Scientist: The target is a hemophore-related protein from Mycobacteriaceae: MNTTCSYSQVMGALNAQSPMAGASPAVQSVLGQFLEAPRDQRQRMAEGIAAQPANQPYLGLLQTVFDTCNNF

The starting binder is: SNTSIYFFIFFIAVLKALIKAERIFKALEKNGSGNTRYYKRIALAAVEEALDDVVDDIIERMKEEGEDDEVIEQLRRLREEDKELIKRYLSQ

Here is the predicted structure of the unmutated complex.
């Protein structure tokens, strides 16, 4: 997932989708680490998660977050 | 490396648990039953148990691959912090 948004913008967009998820210390910590990771590492992690069909709804949520984060 | 993927797997597991909990709680509030607090407490216990089961599985795999104990303890702390979040959300 390749984005130009800041962490604050991404968290704002996530909070709009799920306030509980946006308030989670685990989500805040790991999402922050994800955004700081090199682009090739982010791509590998996303491909690994996408290979498992059970993850699709949650990848869809993250896609919406990354698609809308510029509005925040 | 391998640490990054386990953190991301952990992140997805937490996201699943929190989104399901939030949807259940909203549905209980929308339906307005006289037992809403009781059912929220039951749902909380179920979410916490599911989160513990998933995180324990992830930690077991991390141990088998030789992950640092400090990294594993970080995941345990984050799990407990999320449990406290869920409790605060319900006691609003």
């Amino acid at each position: 997932m390749n984005t130009t948004c800041s962490y604050s913008q991404v968290m704002g967009a996530l909070n709009a989708q799920s306030p509980m998820a946006g308030a989670s210390p685990a989500v805040q910590s790991v999402l922050g680490q994800f955004l700081e990771a090199p682009r090739d590492q982010r791509q590998r992690m996303a491909e690994g998660i996408a290979a498992q069909p059970a993850n699709q709804p949650y990848l869809g949520l993250l896609q919406t977050v990354f698609d809308t984060c510029n509005n925040f | 490396s391998n640490t990054s993927i386990y953190f991301f797997i952990f992140f997805i597991a937490v996201l699943k648990a929190l989104i399901k909990a939030e949807r259940i709680f909203k549905a209980l509030e929308k339906n307005g039953s006289g037992n809403t607090r009781y059912y929220k407490r039951i749902a909380l216990a179920a979410v916490e148990e599911a989160l513990d089961d998933v995180v324990d599985d992830i930690i077991e795999r991390m141990k088998e691959e030789g992950e640092d104990d400090e990294v594993i303890e970080q995941l345990r702390r984050l799990r407990e912090e999320d449990k406290e979040l869920i409790k605060r959300y319900l006691s609003q």

Colleague: All structures and binding effects here are model predictions, so experiments might show something different.

Scientist: In the binder's first helix, Phe10 rests on target Ala26 and Val30. Does F10L disrupt association?

Colleague: Yes, predicted association is severely disrupted, and no reliable pose emerges. The starting design may depend on the ring's reach.

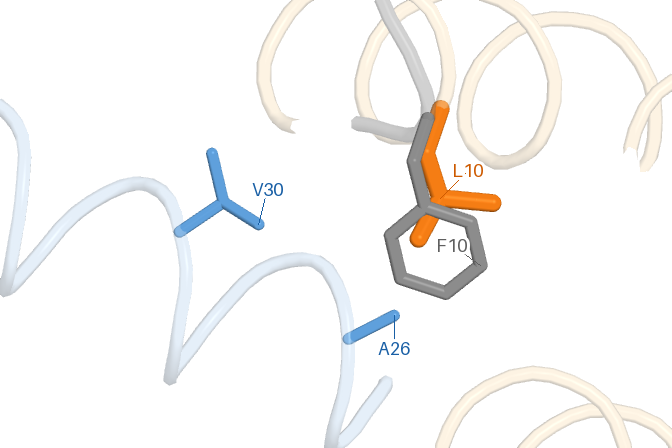
F10L beside target Ala26 and Val30, with the old side chain gray, the new one orange and target residues blue. Only one of the repeated predictions is pictured each time, with dashes for its possible hydrogen bonds; the discussion ignores those that don't recur across predictions.

Scientist: In binder helix 3, Leu85 contacts target Met20, Ala23 and Ser24, and Tyr89 contacts Met20. What's the verdict on L85F+Y89V?

Colleague: Favorable: much stronger predicted binding, making this the running best. Phe85 adds target Pro25, while Val89 only grazes Met20. The broader ring plausibly covers this patch better, though neither substitution is isolated.

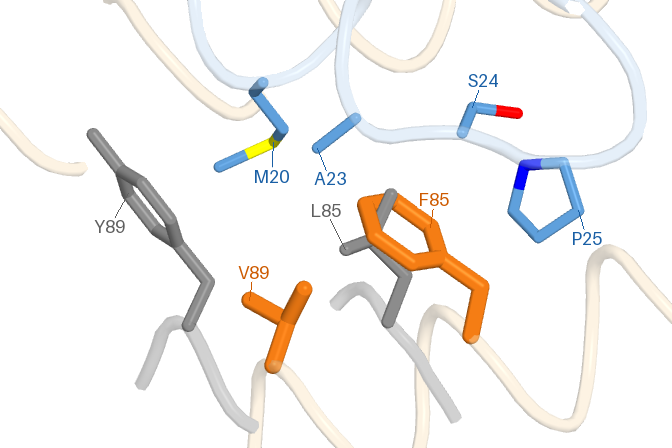
L85F+Y89V with target Met20, Ala23, Ser24 and Pro25.

Scientist: Binder Ser1 brushes target Gln41, Phe10 sits on Ala26, and Leu78 skims Ala26, Ser29 and Val30. Does S1V+F10E+L78I improve complementarity?

Colleague: No, predicted binding worsens greatly, leaving placement uncertain. Glutamate against a nonpolar surface is one suspect.

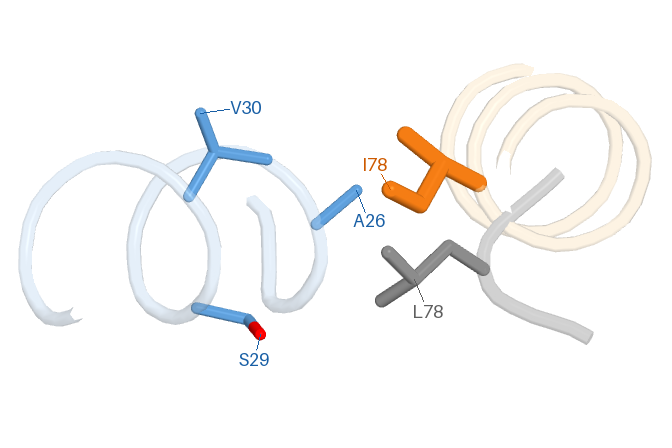
L78I with target Ala26, Ser29 and Val30.

Scientist: Along binder helix 1, Ser4 hydrogen-bonds to target Gln41, Lys16 lies on Tyr58, and Phe25 on Met20. Does S4Y+K16Y+F25D bind more tightly than the running best?

Colleague: No, far less tightly in the model, without a dependable pose. The tyrosines might crowd the interface, and aspartate suits methionine poorly.

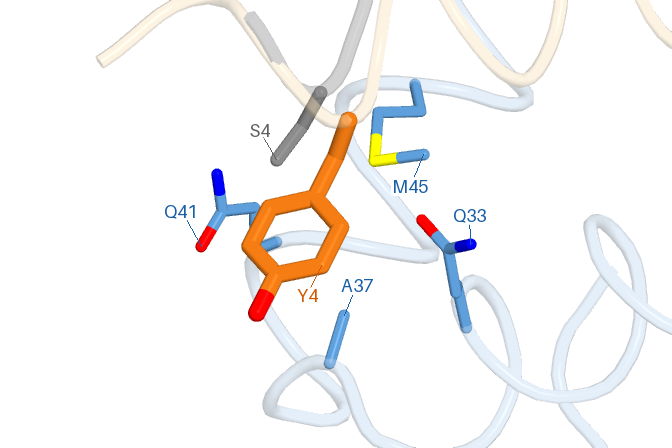
S4Y with target Gln33, Ala37, Gln41 and Met45.

Scientist: Arg61, in binder helix 2, has no lasting target contact. Does R61Q bind less or more avidly?

Colleague: About equally, by prediction, so arginine stays. Glutamine also makes no lasting contact, which likely explains it.

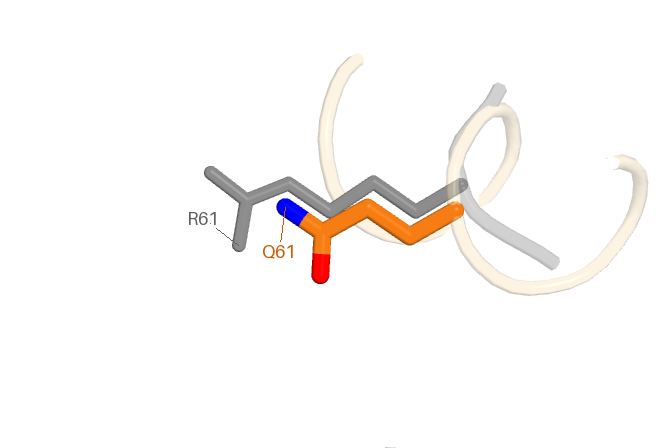
R61Q, with no target residue close enough to draw.

Scientist: What's the outcome of S4L, replacing the binder serine that bonds to target Gln41?

Colleague: No meaningful predicted shift, and it isn't kept. Leu4 packs against target Met45, perhaps offsetting the lost hydrogen bond.

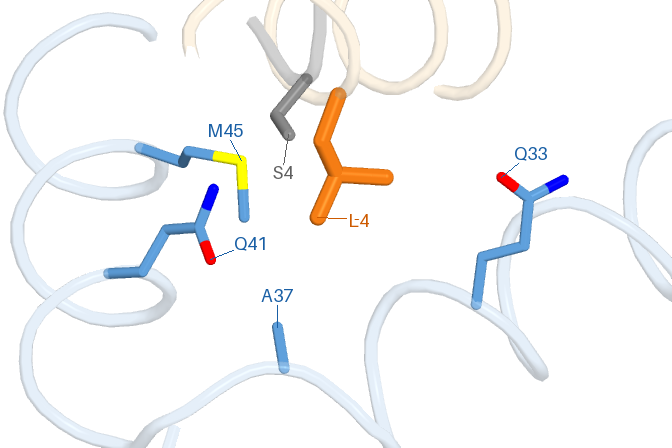
S4L with target Gln33, Ala37, Gln41 and Met45.

Scientist: In binder helix 1, Ile12 touches target Asn55 and Ala21 grazes Met20. Does I12E+A21S disrupt association?

Colleague: Yes, the model has it sharply disrupted. Glu12 still meets Asn55 and Ser21 contacts Met20, so the contacts don't explain it. Placing a charge near the target's hydrophobic Ile49 and Leu62 may be costly.

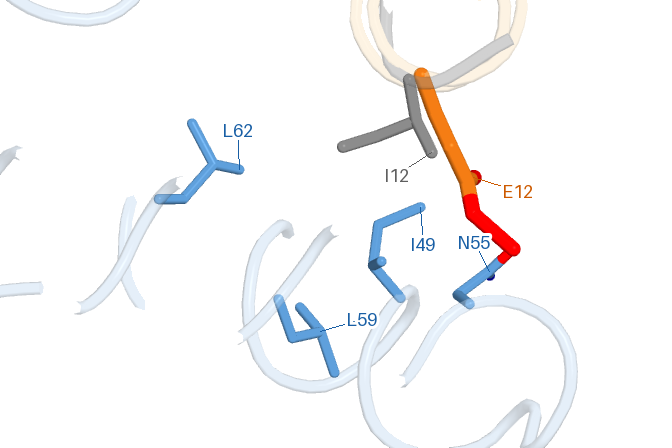
I12E with target Ile49, Asn55, Leu59 and Leu62.

Scientist: Binder Ile19 leans on target Tyr58. What's the verdict on I19T?

Colleague: Indifferent: no real predicted change, so isoleucine remains. Thr19 only brushes target Ser18, Tyr58 and Leu61, but binder Val14 and Leu15 gain contacts that may compensate.

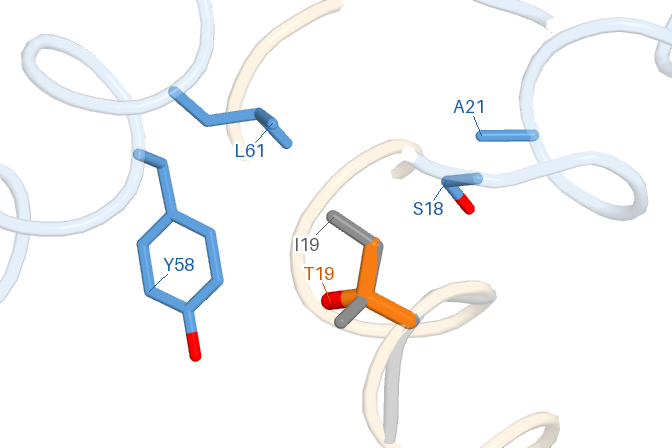
I19T with target Ser18, Ala21, Tyr58 and Leu61.

Scientist: Binder Leu18 covers target Met20 and Ala21, while binder Lys20 skims Tyr58. Does L18M+K20D improve complementarity?

Colleague: No, predicted binding worsens. Met18 additionally reaches target Ser24, and Asp20 hydrogen-bonds to Tyr58. These gains leave the decline unexplained: more contacts need not mean a better design.

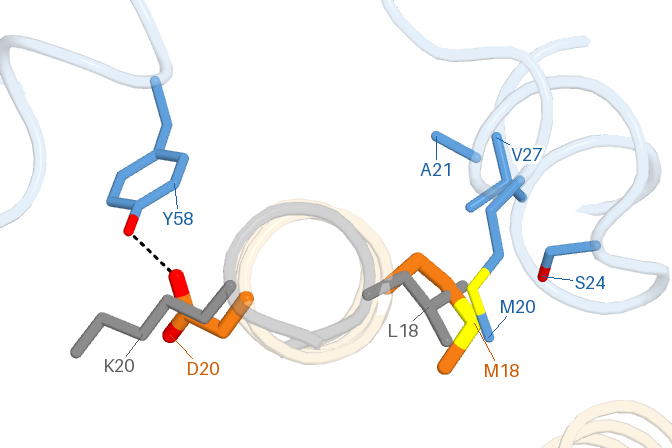
L18M+K20D with target Met20, Ala21, Ser24, Val27 and Tyr58.

Scientist: Phe8, in binder helix 1, nestles among target Phe34, Met45, Ile49 and Leu62. Does F8V bind more tightly?

Colleague: No, less tightly, as modelled. Val8 retains only Met45 and Ile49, and is probably too short for this hydrophobic pocket.

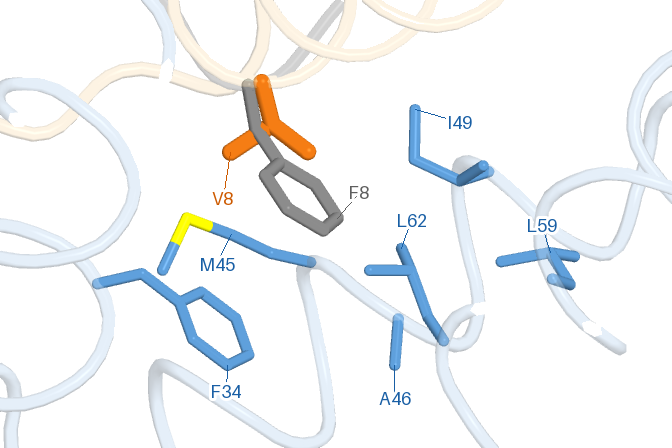
F8V with target Phe34, Met45, Ile49 and Leu62.

Scientist: Beside that pocket, binder Phe7 grazes target Val30 and Gln33, and Phe11 contacts Val27, Val30, Leu31 and Leu62. Does F7Q+F8W+F11W bind less or more avidly?

Colleague: Far less avidly, the prediction says, with no convincing placement. Two tryptophans may overfill the space, though Gln7 could contribute.

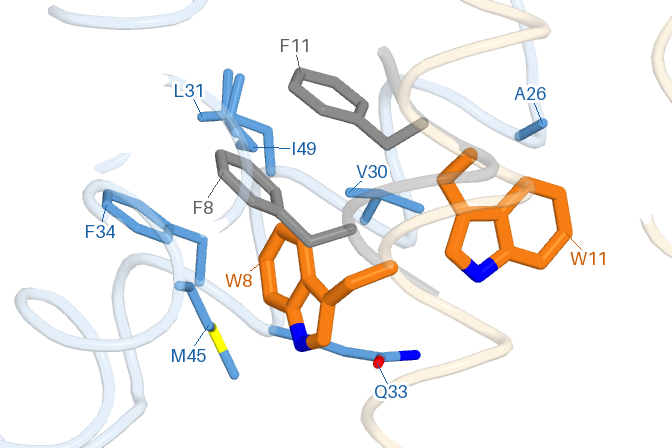
F8W+F11W with target Val30, Leu31, Phe34, Met45 and Ile49.

Scientist: Binder Glu22 hydrogen-bonds to target Ser18 and the Met20 backbone. In helix 3, Arg88 brushes target Pro25 and Val89 brushes Met20. What's the outcome of E22K+R88K+V89E?

Colleague: A large predicted reduction. Lys22 and Glu89 touch Met20, and Lys88 has no steady contact. Both of Glu22's hydrogen bonds vanish, a likely cause, since lysine's side chain cannot accept them.

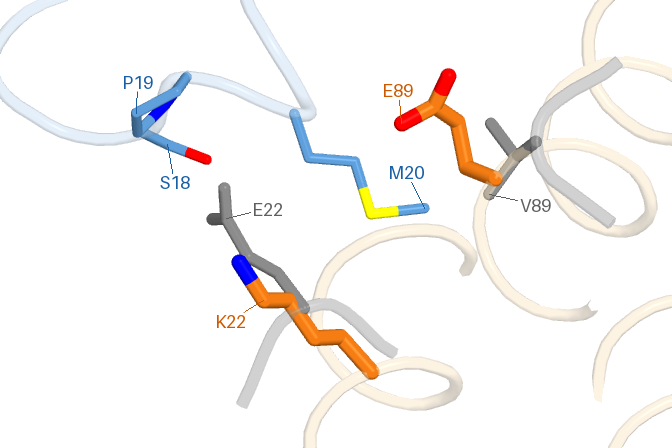
E22K+V89E with target Ser18, Pro19 and Met20.

Scientist: Binder Phe10 touches target Ala26, Ile12 touches Asn55, and Thr36 in helix 2 has no steady partner. Does F10L+I12M+T36A disrupt association?

Colleague: No, predicted association is promoted, and this becomes the running best. Met12 adds target Ile49 and Leu62, binder Lys16 bonds to Asn55, Leu10 just grazes Ala26, and Ala36 stays uninvolved. Methionine's reach may help, but credit can't be separated. F10L alone hurt the starting design, so its effect apparently depends on context.

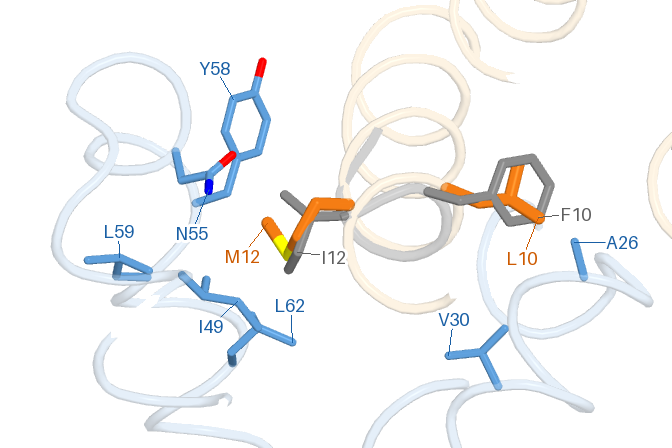
I12M+F10L with target Ala26, Val30, Ile49, Asn55 and Leu62.

Scientist: Binder Phe8 now contacts target Val30, Phe34, Met45 and Ile49, while Gln74 in helix 3 skims Gln33. What's the verdict on F8Y+Q74D?

Colleague: Indifferent in the model, so neither is kept. Tyr8 loses Ile49, Asp74 has no steady contact, and binder Ser4 loses its bond to Gln41. The similar ring seemingly preserves enough packing.

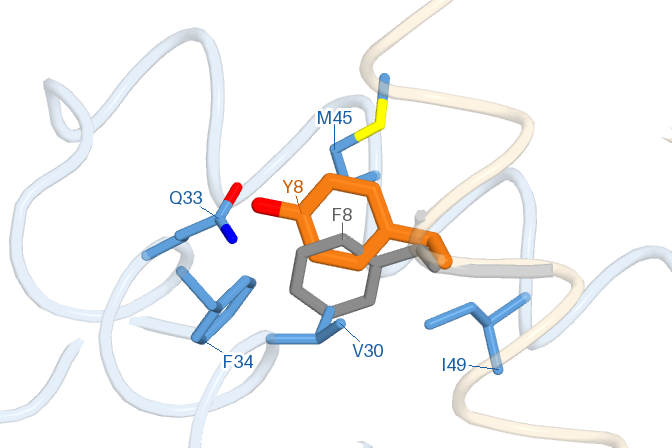
F8Y with target Val30, Phe34, Met45 and Ile49.

Scientist: Binder Lys20 brushes target Tyr58, Glu81 rests on Pro25, and Phe85 covers Ala23, Ser24 and Pro25. Does K20L+E81F+F85S improve complementarity?

Colleague: No, computed binding worsens drastically, and the pose is unresolved. Small, polar serine probably leaves that patch uncovered, though the other substitutions may share the blame.

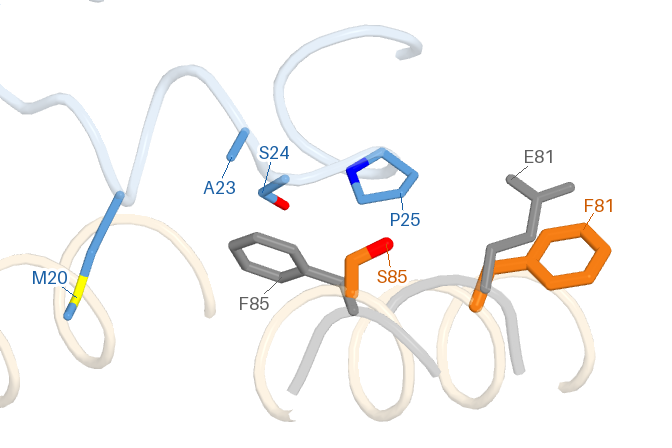
F85S+E81F with target Met20, Ala23, Ser24 and Pro25.

Scientist: Binder Lys16 engages target Asn55 and Tyr58, Glu22 bonds to Ser18 and Met20, and Leu78 touches Ala26. Does K16Y+E22F+L78I bind more tightly?

Colleague: No, far less tightly by prediction, with no trustworthy pose. Phenylalanine cannot make Glu22's hydrogen bonds, but K16Y and L78I also appeared in poor designs earlier, so the cause is ambiguous.

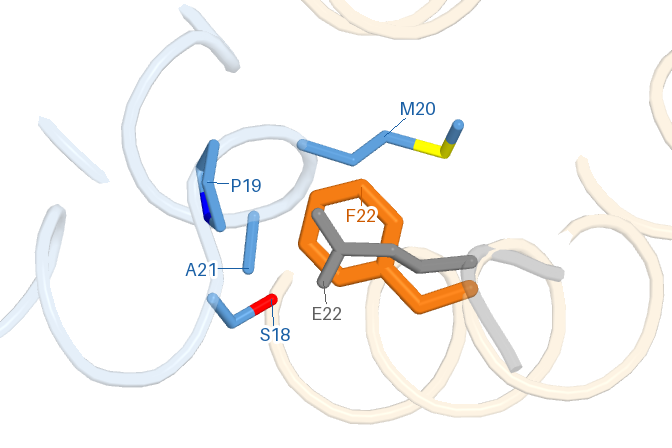
E22F laid onto the earlier design's pose, with target Ser18, Pro19, Met20 and Ala21.

Scientist: With binder Phe8 still against target Val30, Phe34, Met45 and Ile49, does F8M bind less or more avidly?

Colleague: More avidly, as predicted, making it the running best. Met8 keeps all but Val30, so added contact isn't the explanation. A long, flexible side chain may fit more comfortably than a ring, while reaching Phe34 as valine could not.

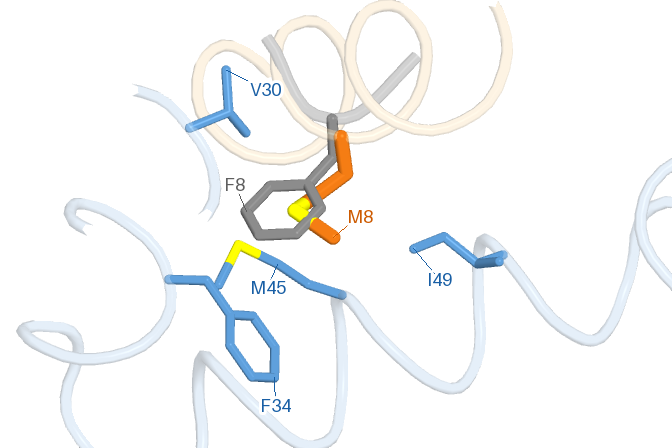
F8M with target Val30, Phe34, Met45 and Ile49.

Scientist: Which design is best overall?

Colleague: That one, carrying F8M+F10L+I12M+T36A+L85F+Y89V, with a confidently modelled interface and far better predicted binding than the start: SNTSIYFMILFMAVLKALIKAERIFKALEKNGSGNARYYKRIALAAVEEALDDVVDDIIERMKEEGEDDEVIEQLRRLREEDKEFIKRVLSQ

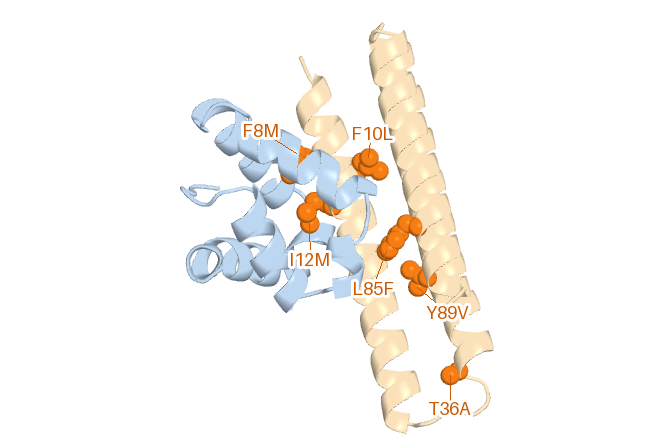
The final complex, with the target pale blue, the binder pale orange and side chains differing from the start as orange spheres.

Scientist: What does this target want from a binder?

Colleague: The predictions favor a hydrophobic face on helix 1. Methionine at binder position 8 fits against target Phe34, Met45 and Ile49, with Met12 reaching Ile49, Asn55 and Leu62, and Phe11 covering Val27, Val30 and Leu62. From helix 3, they favor an aromatic ring at 85 over target Met20 and Ala23 through Pro25.

Polar contacts frame this packing: binder Glu22 bonds to target Ser18 and the Met20 backbone, Lys16 to Asn55, and Asp82 to Ser24 and the Ala26 backbone. Binder positions 4, 19 and 61 tolerate some change.

The predictions disfavor a short side chain at 8. With less certainty, because the substitutions came in groups, they also disfavor paired tryptophans at 8 and 11, acidic residues at 10, 12 or 25, tyrosine at 16, serine at 85, and giving up Glu22.